# Side-chain edits to a nanobody designed against RelE

The target was the addiction module toxin RelE from Bacillota.

Target sequence: MNKITFESYKRKNGHDEFIEWIQKLPKKDSAKLLRIIKETEVNGMLVAQRLKWVKKIDTNLYELRSKVGSNIQRAIYFHVVNGRYVITHGFTKKNAKTPLHEIEHAKEIRKEWYNHEN

Starting nanobody, numbered sequentially: QVQLQESGGGLVQAGGSLRLSCAASGQTSSLFAMGWFRQAPGKEREFVALIYLIVPETYYADSVQGRFTISRDNAETTVYLQMNSLKPEDTAVYYCAASSTLSLYREESYDYWGQGTQVTVSS

Predicted complex (target, then binder):
């Protein structure tokens, strides 16, 4: 099994939207999401899919999924190359499906990331 | 900016224990994770352990799992590496590292580094 790794997107101005968001969550929610990210890295995407930790939401866009009681957290990520994945941002889910503006925001970040690759 | 200062290195017999400390100073409120890396002579620097500063989640390299424990103090800007059951293979310069982003096992994810402290394990 190829090792996979997650990173979060850091803008040129130093802001990392995912980090800023996760630091404001209740500690149990932050801990759970970080644990799911780590377990996904260790166990791989097939296991993560079976355990419903991840779900595809659009072309090369996926979400990491965690829940603590009634608190539902999502982090959107995309695949770059080999085992490397980039988290665009996180949000607290209020509706049954991911809002379109979150998907569009993730696509904007993905485009920015590819522009910075060079 | 953040400065990191390691301490606690030294010479110890195989099977012994040693505790490393890393004190962070400066703009530490932006830190998300702290960890330890090590570099043995002639080898690349390798991940040892990390701890997130917002929650008490810790992670270890396979080679040290069950023997090493990373922890932090009340101030949450000083981390420790308790190293038990030390082996000659643990001989290395140990570096403290800190990051303001999602930290992985890769050294490229860490923004700040200490100067290192030597740990030597004699047989």
């Amino acid at each position: 099994m190829n090792k996979i790794t997650f990173e979060s997107y850091k803008r040129k101005n130093g802001h990392d939207e995912f980090i800023e968001w996760i630091q404001k969550l209740p500690k149990k929610d932050s801990a759970k999401l970080l644990r799911i990210i780590k377990e996904t890295e260790v166990n791989g995407m097939l296991v993560a899919q079976r355990l419903k930790w991840v779900k595809k939401i659009d072309t090369n866009l996926y979400e990491l999924r965690s829940k603590v009681g009634s608190n539902i957290q999502r982090a959107i990520y995309f695949h770059v190359v080999n085992g490397r994945y980039v988290i665009t941002h996180g949000f607290t889910k209020k509706n049954a499906k991911t809002p379109l503006h979150e998907i569009e925001h993730a696509k904007e970040i993905r485009k920015e990331w590819y522009n910075h690759e060079n | 900016q953040v400065q990191l200062q390691e301490s606690g290195g030294g010479l110890v017999q195989a099977g012994g224990s040693l505790r490393l400390s890393c004190a962070a100073s400066g703009q530490t409120s932006s830190l998300f994770a702290m960890g330890w890396f090590r570099q043995a002579p002639g080898k690349e620097r390798e991940f040892v352990a990390l701890i997130y500063l917002i929650v008490p989640e810790t992670y270890y390299a396979d080679s040290v799992q069950g023997r090493f424990t990373i922890s932090r103090d009340n101030a949450e800007t000083t981390v420790y590496l308790q190293m038990n059951s030390l082996k000659p293979e643990d001989t290395a310069v140990y570096y403290c590292a800190a990051s303001s982003t999602l930290s992985l096992y890769r050294e490229e994810s860490y923004d700040y580094w200490g100067q290192g402290t030597q740990v030597t394990v004699s047989s």

All structures and changes in binding reported here were computed, not measured.

## 1. L102I + L104F

The L102I + L104F mutant looked unchanged in predicted binding. In CDR3, residue 102 exchanged the target's Phe6 and Glu7 for Ile19, while residue 104 moved from Phe6 to Ile37, Lys38 and Glu41. These gains and losses may have balanced, and the parent was kept.

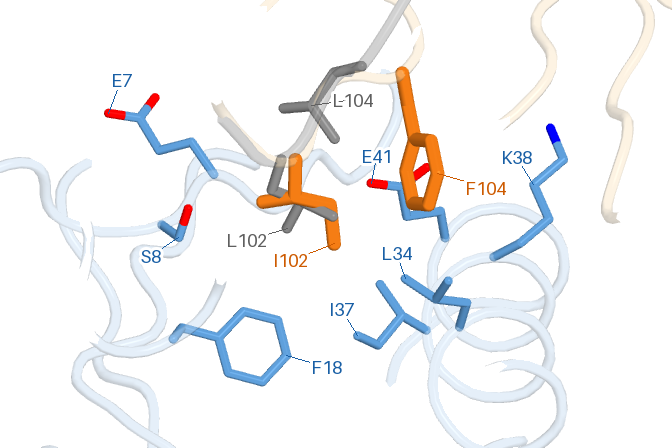
L102I + L104F near target Phe18, Ile37 and Glu41, with old side chains gray, new ones orange and target residues blue. Here and below, any dashes link polar atoms that lie close in one sampled model; the text follows the consensus of the predictions, so the two can differ.

## 2. Y52F + S100G

For Y52F + S100G, the prediction suggested no real effect on affinity. Phe52 in CDR2 lay against target Leu34 as tyrosine had, and CDR3 residue 100 only grazed the target either way. Neither hydroxyl seemed essential, and the parent stood.

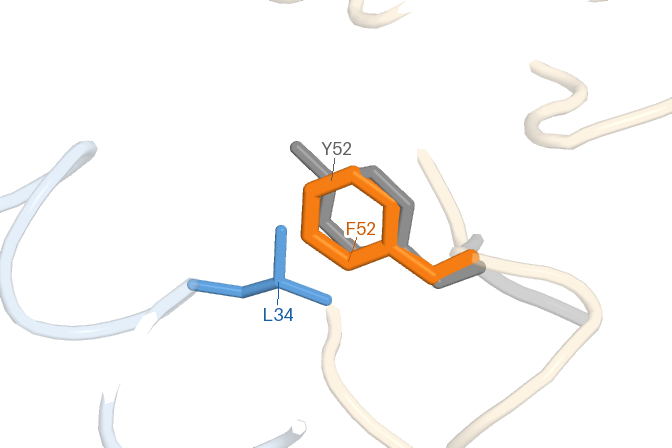
Y52F beside target Leu34.

## 3. S109L

Modelling placed S109L above the parent. Ser109 in CDR3 had made no stable contact, whereas leucine reached target Glu7, plausibly covering the nonpolar stem of its side chain. The binder's Arg106 also gained packing against target Arg84. This design became the parent.

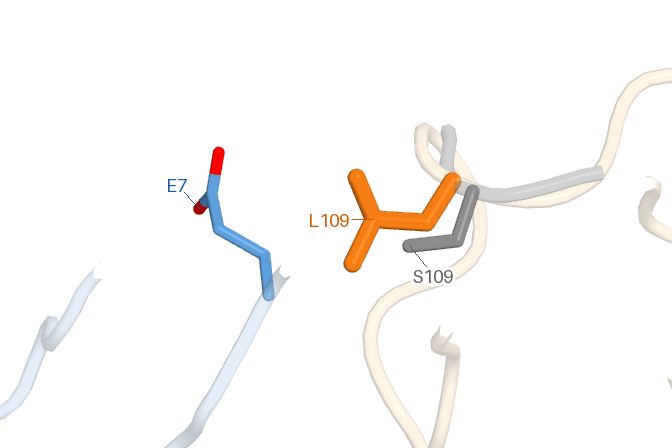
S109L beside target Glu7.

## 4. V55I

With V55I, predicted binding became much weaker. CDR2 residue 55 kept target Ala31 but exchanged Lys27 for Ser30 and Leu34 along the same helix. These contacts did not explain so large a loss. The edit was dropped.

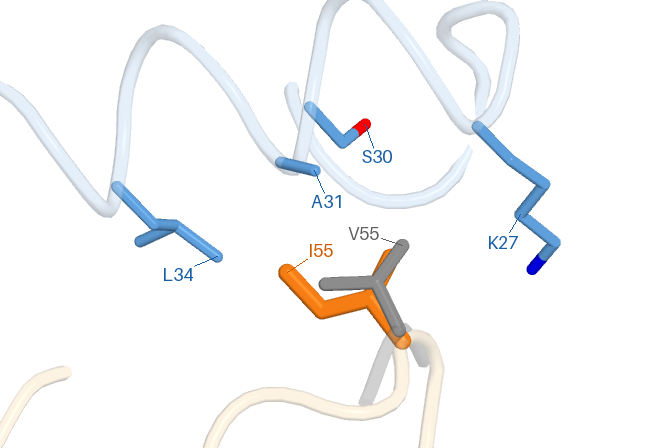
V55I with target Lys27, Ser30, Ala31 and Leu34.

## 5. L104M + L109R

The L104M + L109R mutant appeared equivalent to the parent in the model. Met104 added target Lys38 to leucine's contact with Glu41. Arg109 still lay against target Glu7, adding a salt bridge to it and a hydrogen bond to the Ser8 backbone. The cost of shedding water may have offset these polar gains, and neither edit was kept.

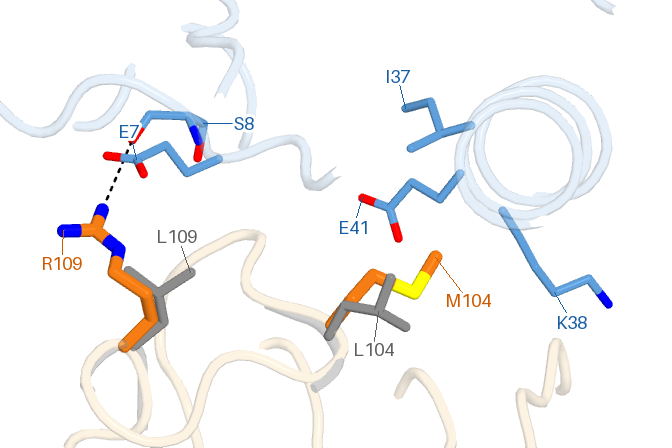
L104M + L109R with target Glu7, Ser8, Lys38 and Glu41.

## 6. S100T

For S100T, the calculation indicated little change in affinity. Serine and threonine both hydrogen-bonded to target Lys10, so the extra methyl group apparently added nothing. Ser100 was retained.

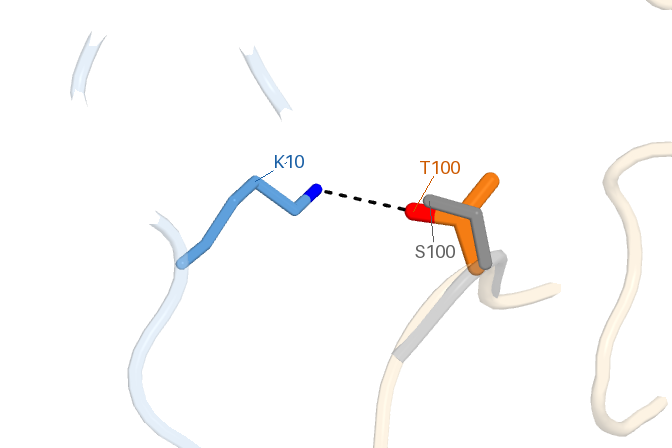
S100T beside target Lys10.

## 7. I54K + L102Y

Modelling ranked I54K + L102Y ahead of the parent. Leu102 had touched target Phe6 and Glu7, whereas tyrosine lay among Phe6, Phe18, Leu34, Ile37 and Glu41. It hydrogen-bonded to Glu41 and kept the backbone's bond to Ser8. A ring tipped with a hydroxyl plausibly suited this hydrophobic patch with its acidic edge.

In CDR2, residue 54 lost contact with target Ile22 and Leu34 but gained a hydrogen bond to Gln23. The two contributions could not be separated, and both edits were carried forward.

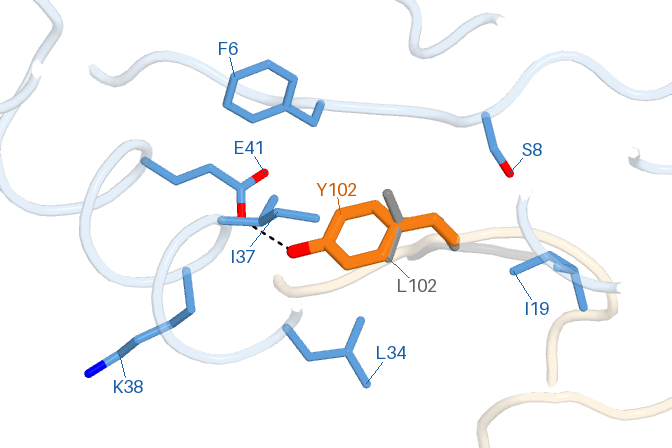
L102Y among target Phe6, Leu34, Ile37 and Glu41.

## 8. F32Y

As for F32Y, predicted binding weakened. Both rings at this CDR1 position rested on target Ile19, Ile22 and Gln23, although the binder's Val55 lost Ser30 and Ala31. A hydroxyl may have been unwelcome on this largely nonpolar surface. Phe32 was retained.

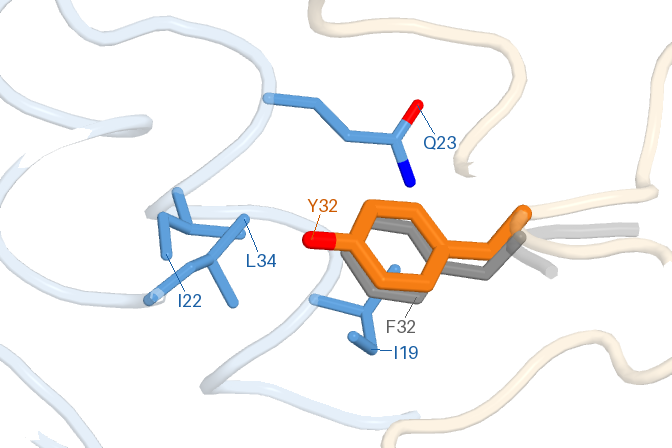
F32Y with target Ile19, Ile22, Gln23 and Leu34.

## 9. Y102I

The Y102I mutant looked like a large step backward in predicted affinity. Isoleucine kept target Phe6, Phe18 and Ile37 but lost Leu34 and the hydrogen bonds to Glu41 and Ser8. Tyrosine's reach and polar tip therefore seemed important, and the parent was kept.

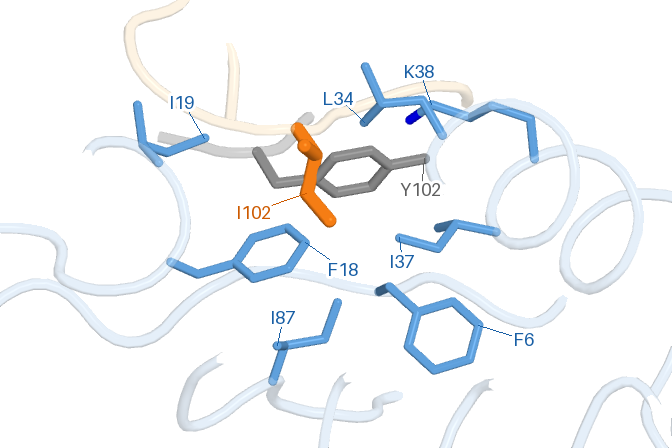
Y102I among target Phe6, Phe18, Leu34 and Ile37.

## 10. L104E

For L104E, the prediction pointed to a large loss of affinity. Leucine had packed against target Lys38, whereas glutamate sat close to Glu41, on which the binder's Tyr102 no longer packed. Charge repulsion was a likely cause, since uncharged phenylalanine and methionine had been tolerated here in paired edits. The edit was discarded.

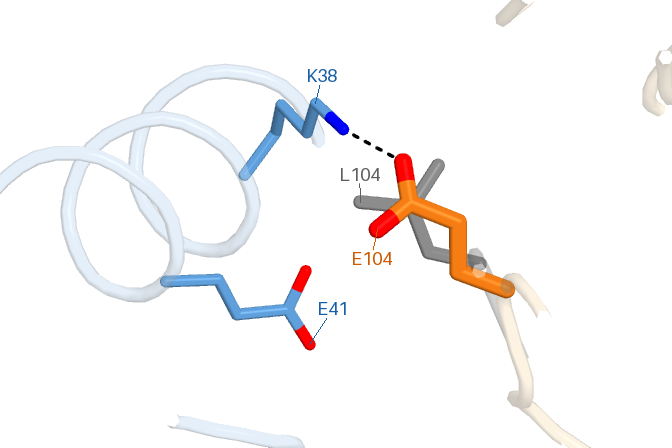
L104E near target Lys38 and Glu41.

## 11. E57I + T101Q

Modelling placed E57I + T101Q below the parent. In CDR2, Ile57 touched target Ala31 and Leu34 but could not replace glutamate's salt bridge to Arg35. In CDR3, residue 101 exchanged packing on target Lys10 for a hydrogen bond to the Ser8 backbone. The lost charge pair was a plausible cause, though not tested alone. Neither edit was kept.

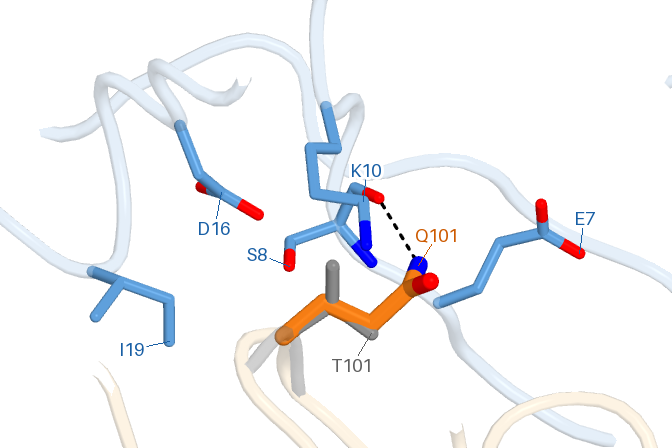
T101Q near target Ser8, Lys10 and Asp16.

## 12. R106Y + L109R

With R106Y + L109R, binding was predicted to worsen. Arg106 in CDR3 had formed a salt bridge with target Glu7 and packed on Thr5 and Arg84, whereas tyrosine kept only Thr5. Arg109 took over the bridge but also approached the like-charged Arg84. Its earlier tolerance in trial 5 hinted that losing Arg106 mattered more. The parent stood.

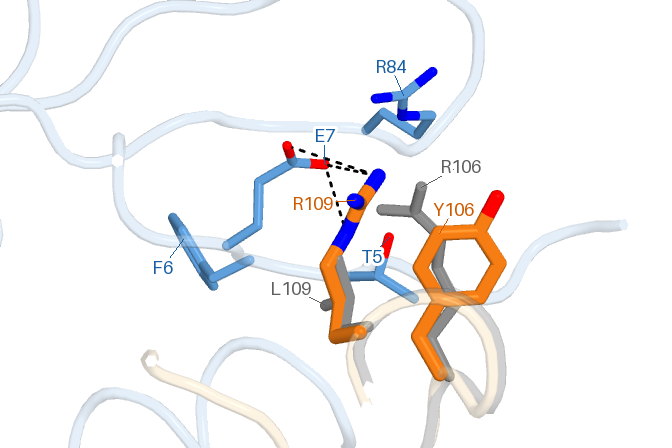
R106Y + L109R with target Thr5, Glu7 and Arg84.

## 13. F32T + P56W

The F32T + P56W mutant appeared far poorer in the model. Phe32 had covered target Ile19, Ile22 and Gln23, and Pro56 in CDR2 had touched Lys27. The mutant could not be placed reliably on the target, so neither the lost ring nor the bulky tryptophan could be singled out. Both edits were dropped.

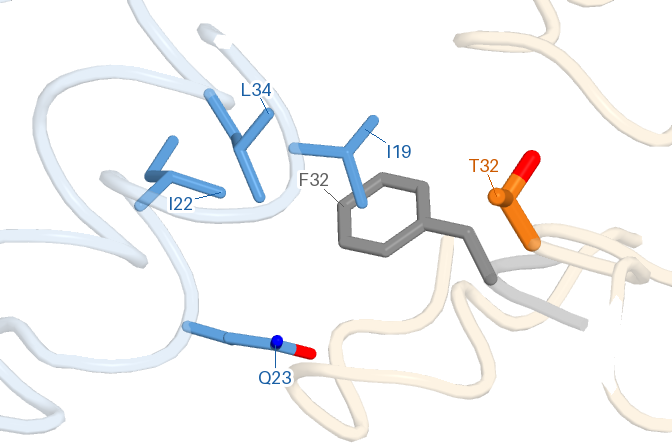
F32T with target Ile19, Ile22, Gln23 and Leu34.

## 14. V55I + S99I

For V55I + S99I, the calculation suggested a gain in affinity. Ile55 kept valine's contacts with target Ser30, Ala31 and Leu34 and also reached Ile22. The binder's Tyr102 gained a backbone-to-backbone hydrogen bond with target Ser8, while its Lys54 lost Gln23. Residue 99 in CDR3 made no stable contact before or after.

Since V55I alone had fared badly in trial 4, the difference may have come from the intervening edits at 54 and 102, or indirectly from Ile99. This design became the parent.

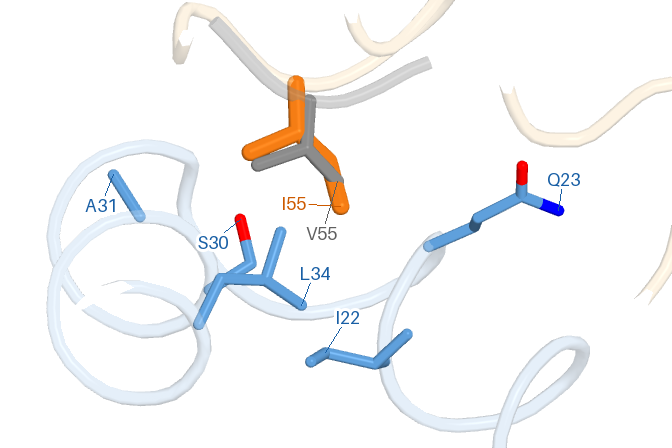
V55I with target Ile22, Ser30, Ala31 and Leu34.

## 15. T101K

Modelling placed T101K level with the parent. Lysine gave up threonine's packing on target Lys10 for a salt bridge to Glu7 and a hydrogen bond to the Ser8 backbone. The exchange appeared even, and Thr101 remained.

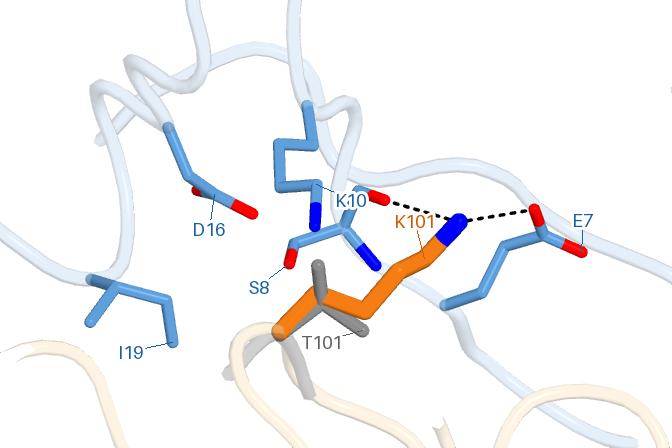
T101K near target Glu7, Ser8 and Lys10.

## 16. F32Q + Y102H

With F32Q + Y102H, predicted binding fell sharply. Gln32 only brushed target Lys10 and Ile19, His102 held no stable contact, and the nanobody adopted a different pose. Making both aromatic anchors more polar probably undid the hydrophobic core of the interface. Neither edit was kept.

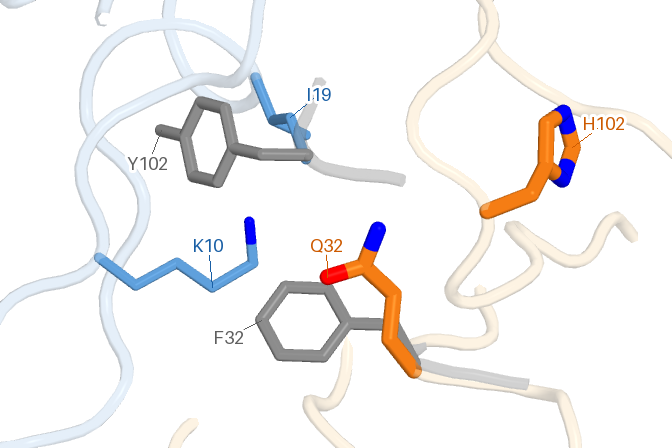
F32Q + Y102H near target Lys10 and Ile19, with the old binder laid onto the new pose.

## 17. T101S

The T101S mutant looked neutral for predicted affinity. Serine lost threonine's packing on target Lys10 and made only glancing contacts, suggesting that this packing contributed little. The parent was kept.

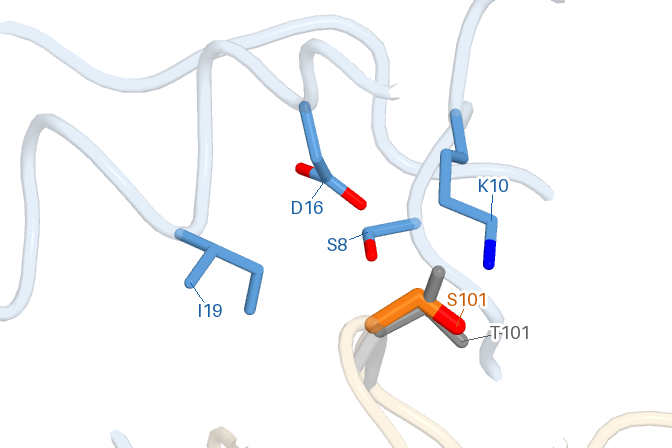
T101S near target Ser8, Lys10, Asp16 and Ile19.

## The resulting design

The best design came from trial 14 and carried I54K, V55I, S99I, L102Y and S109L. It was predicted to bind far better than the starting nanobody, with a confidently modelled interface.

Final sequence: QVQLQESGGGLVQAGGSLRLSCAASGQTSSLFAMGWFRQAPGKEREFVALIYLKIPETYYADSVQGRFTISRDNAETTVYLQMNSLKPEDTAVYYCAAISTYSLYREELYDYWGQGTQVTVSS

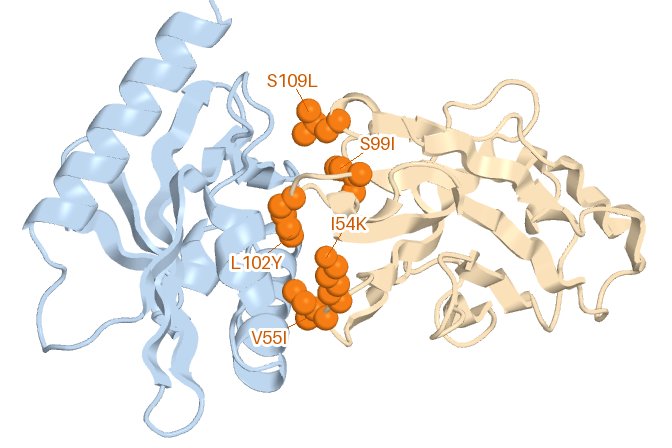
The final complex, with the target pale blue, the binder pale orange and side chains differing from the start as orange spheres.

## What the target asks of a binder

The predictions favored two aromatic anchors: binder Phe32 against target Ile19, Ile22, Gln23 and Leu34, and binder Tyr102 spanning the patch around Phe6, Phe18 and Ile37 to bond with Glu41. Around them, the preferred designs had leucine at 109 against target Glu7 and an uncharged hydrophobic residue at 104 beside Lys38. They also kept salt bridges from binder Glu57 to target Arg35 and from binder Arg106 to target Glu7, although each was removed only alongside another edit. Isoleucine at 55 was favored only together with Lys54, Ile99 and Tyr102.

Binder positions 100 and 101 tolerated several side chains, and new salt bridges to target Glu7 brought no net predicted gain. The predictions argued against a more polar residue at 32, replacement of Tyr102 by a smaller side chain, and a negative charge at 104 next to target Glu41.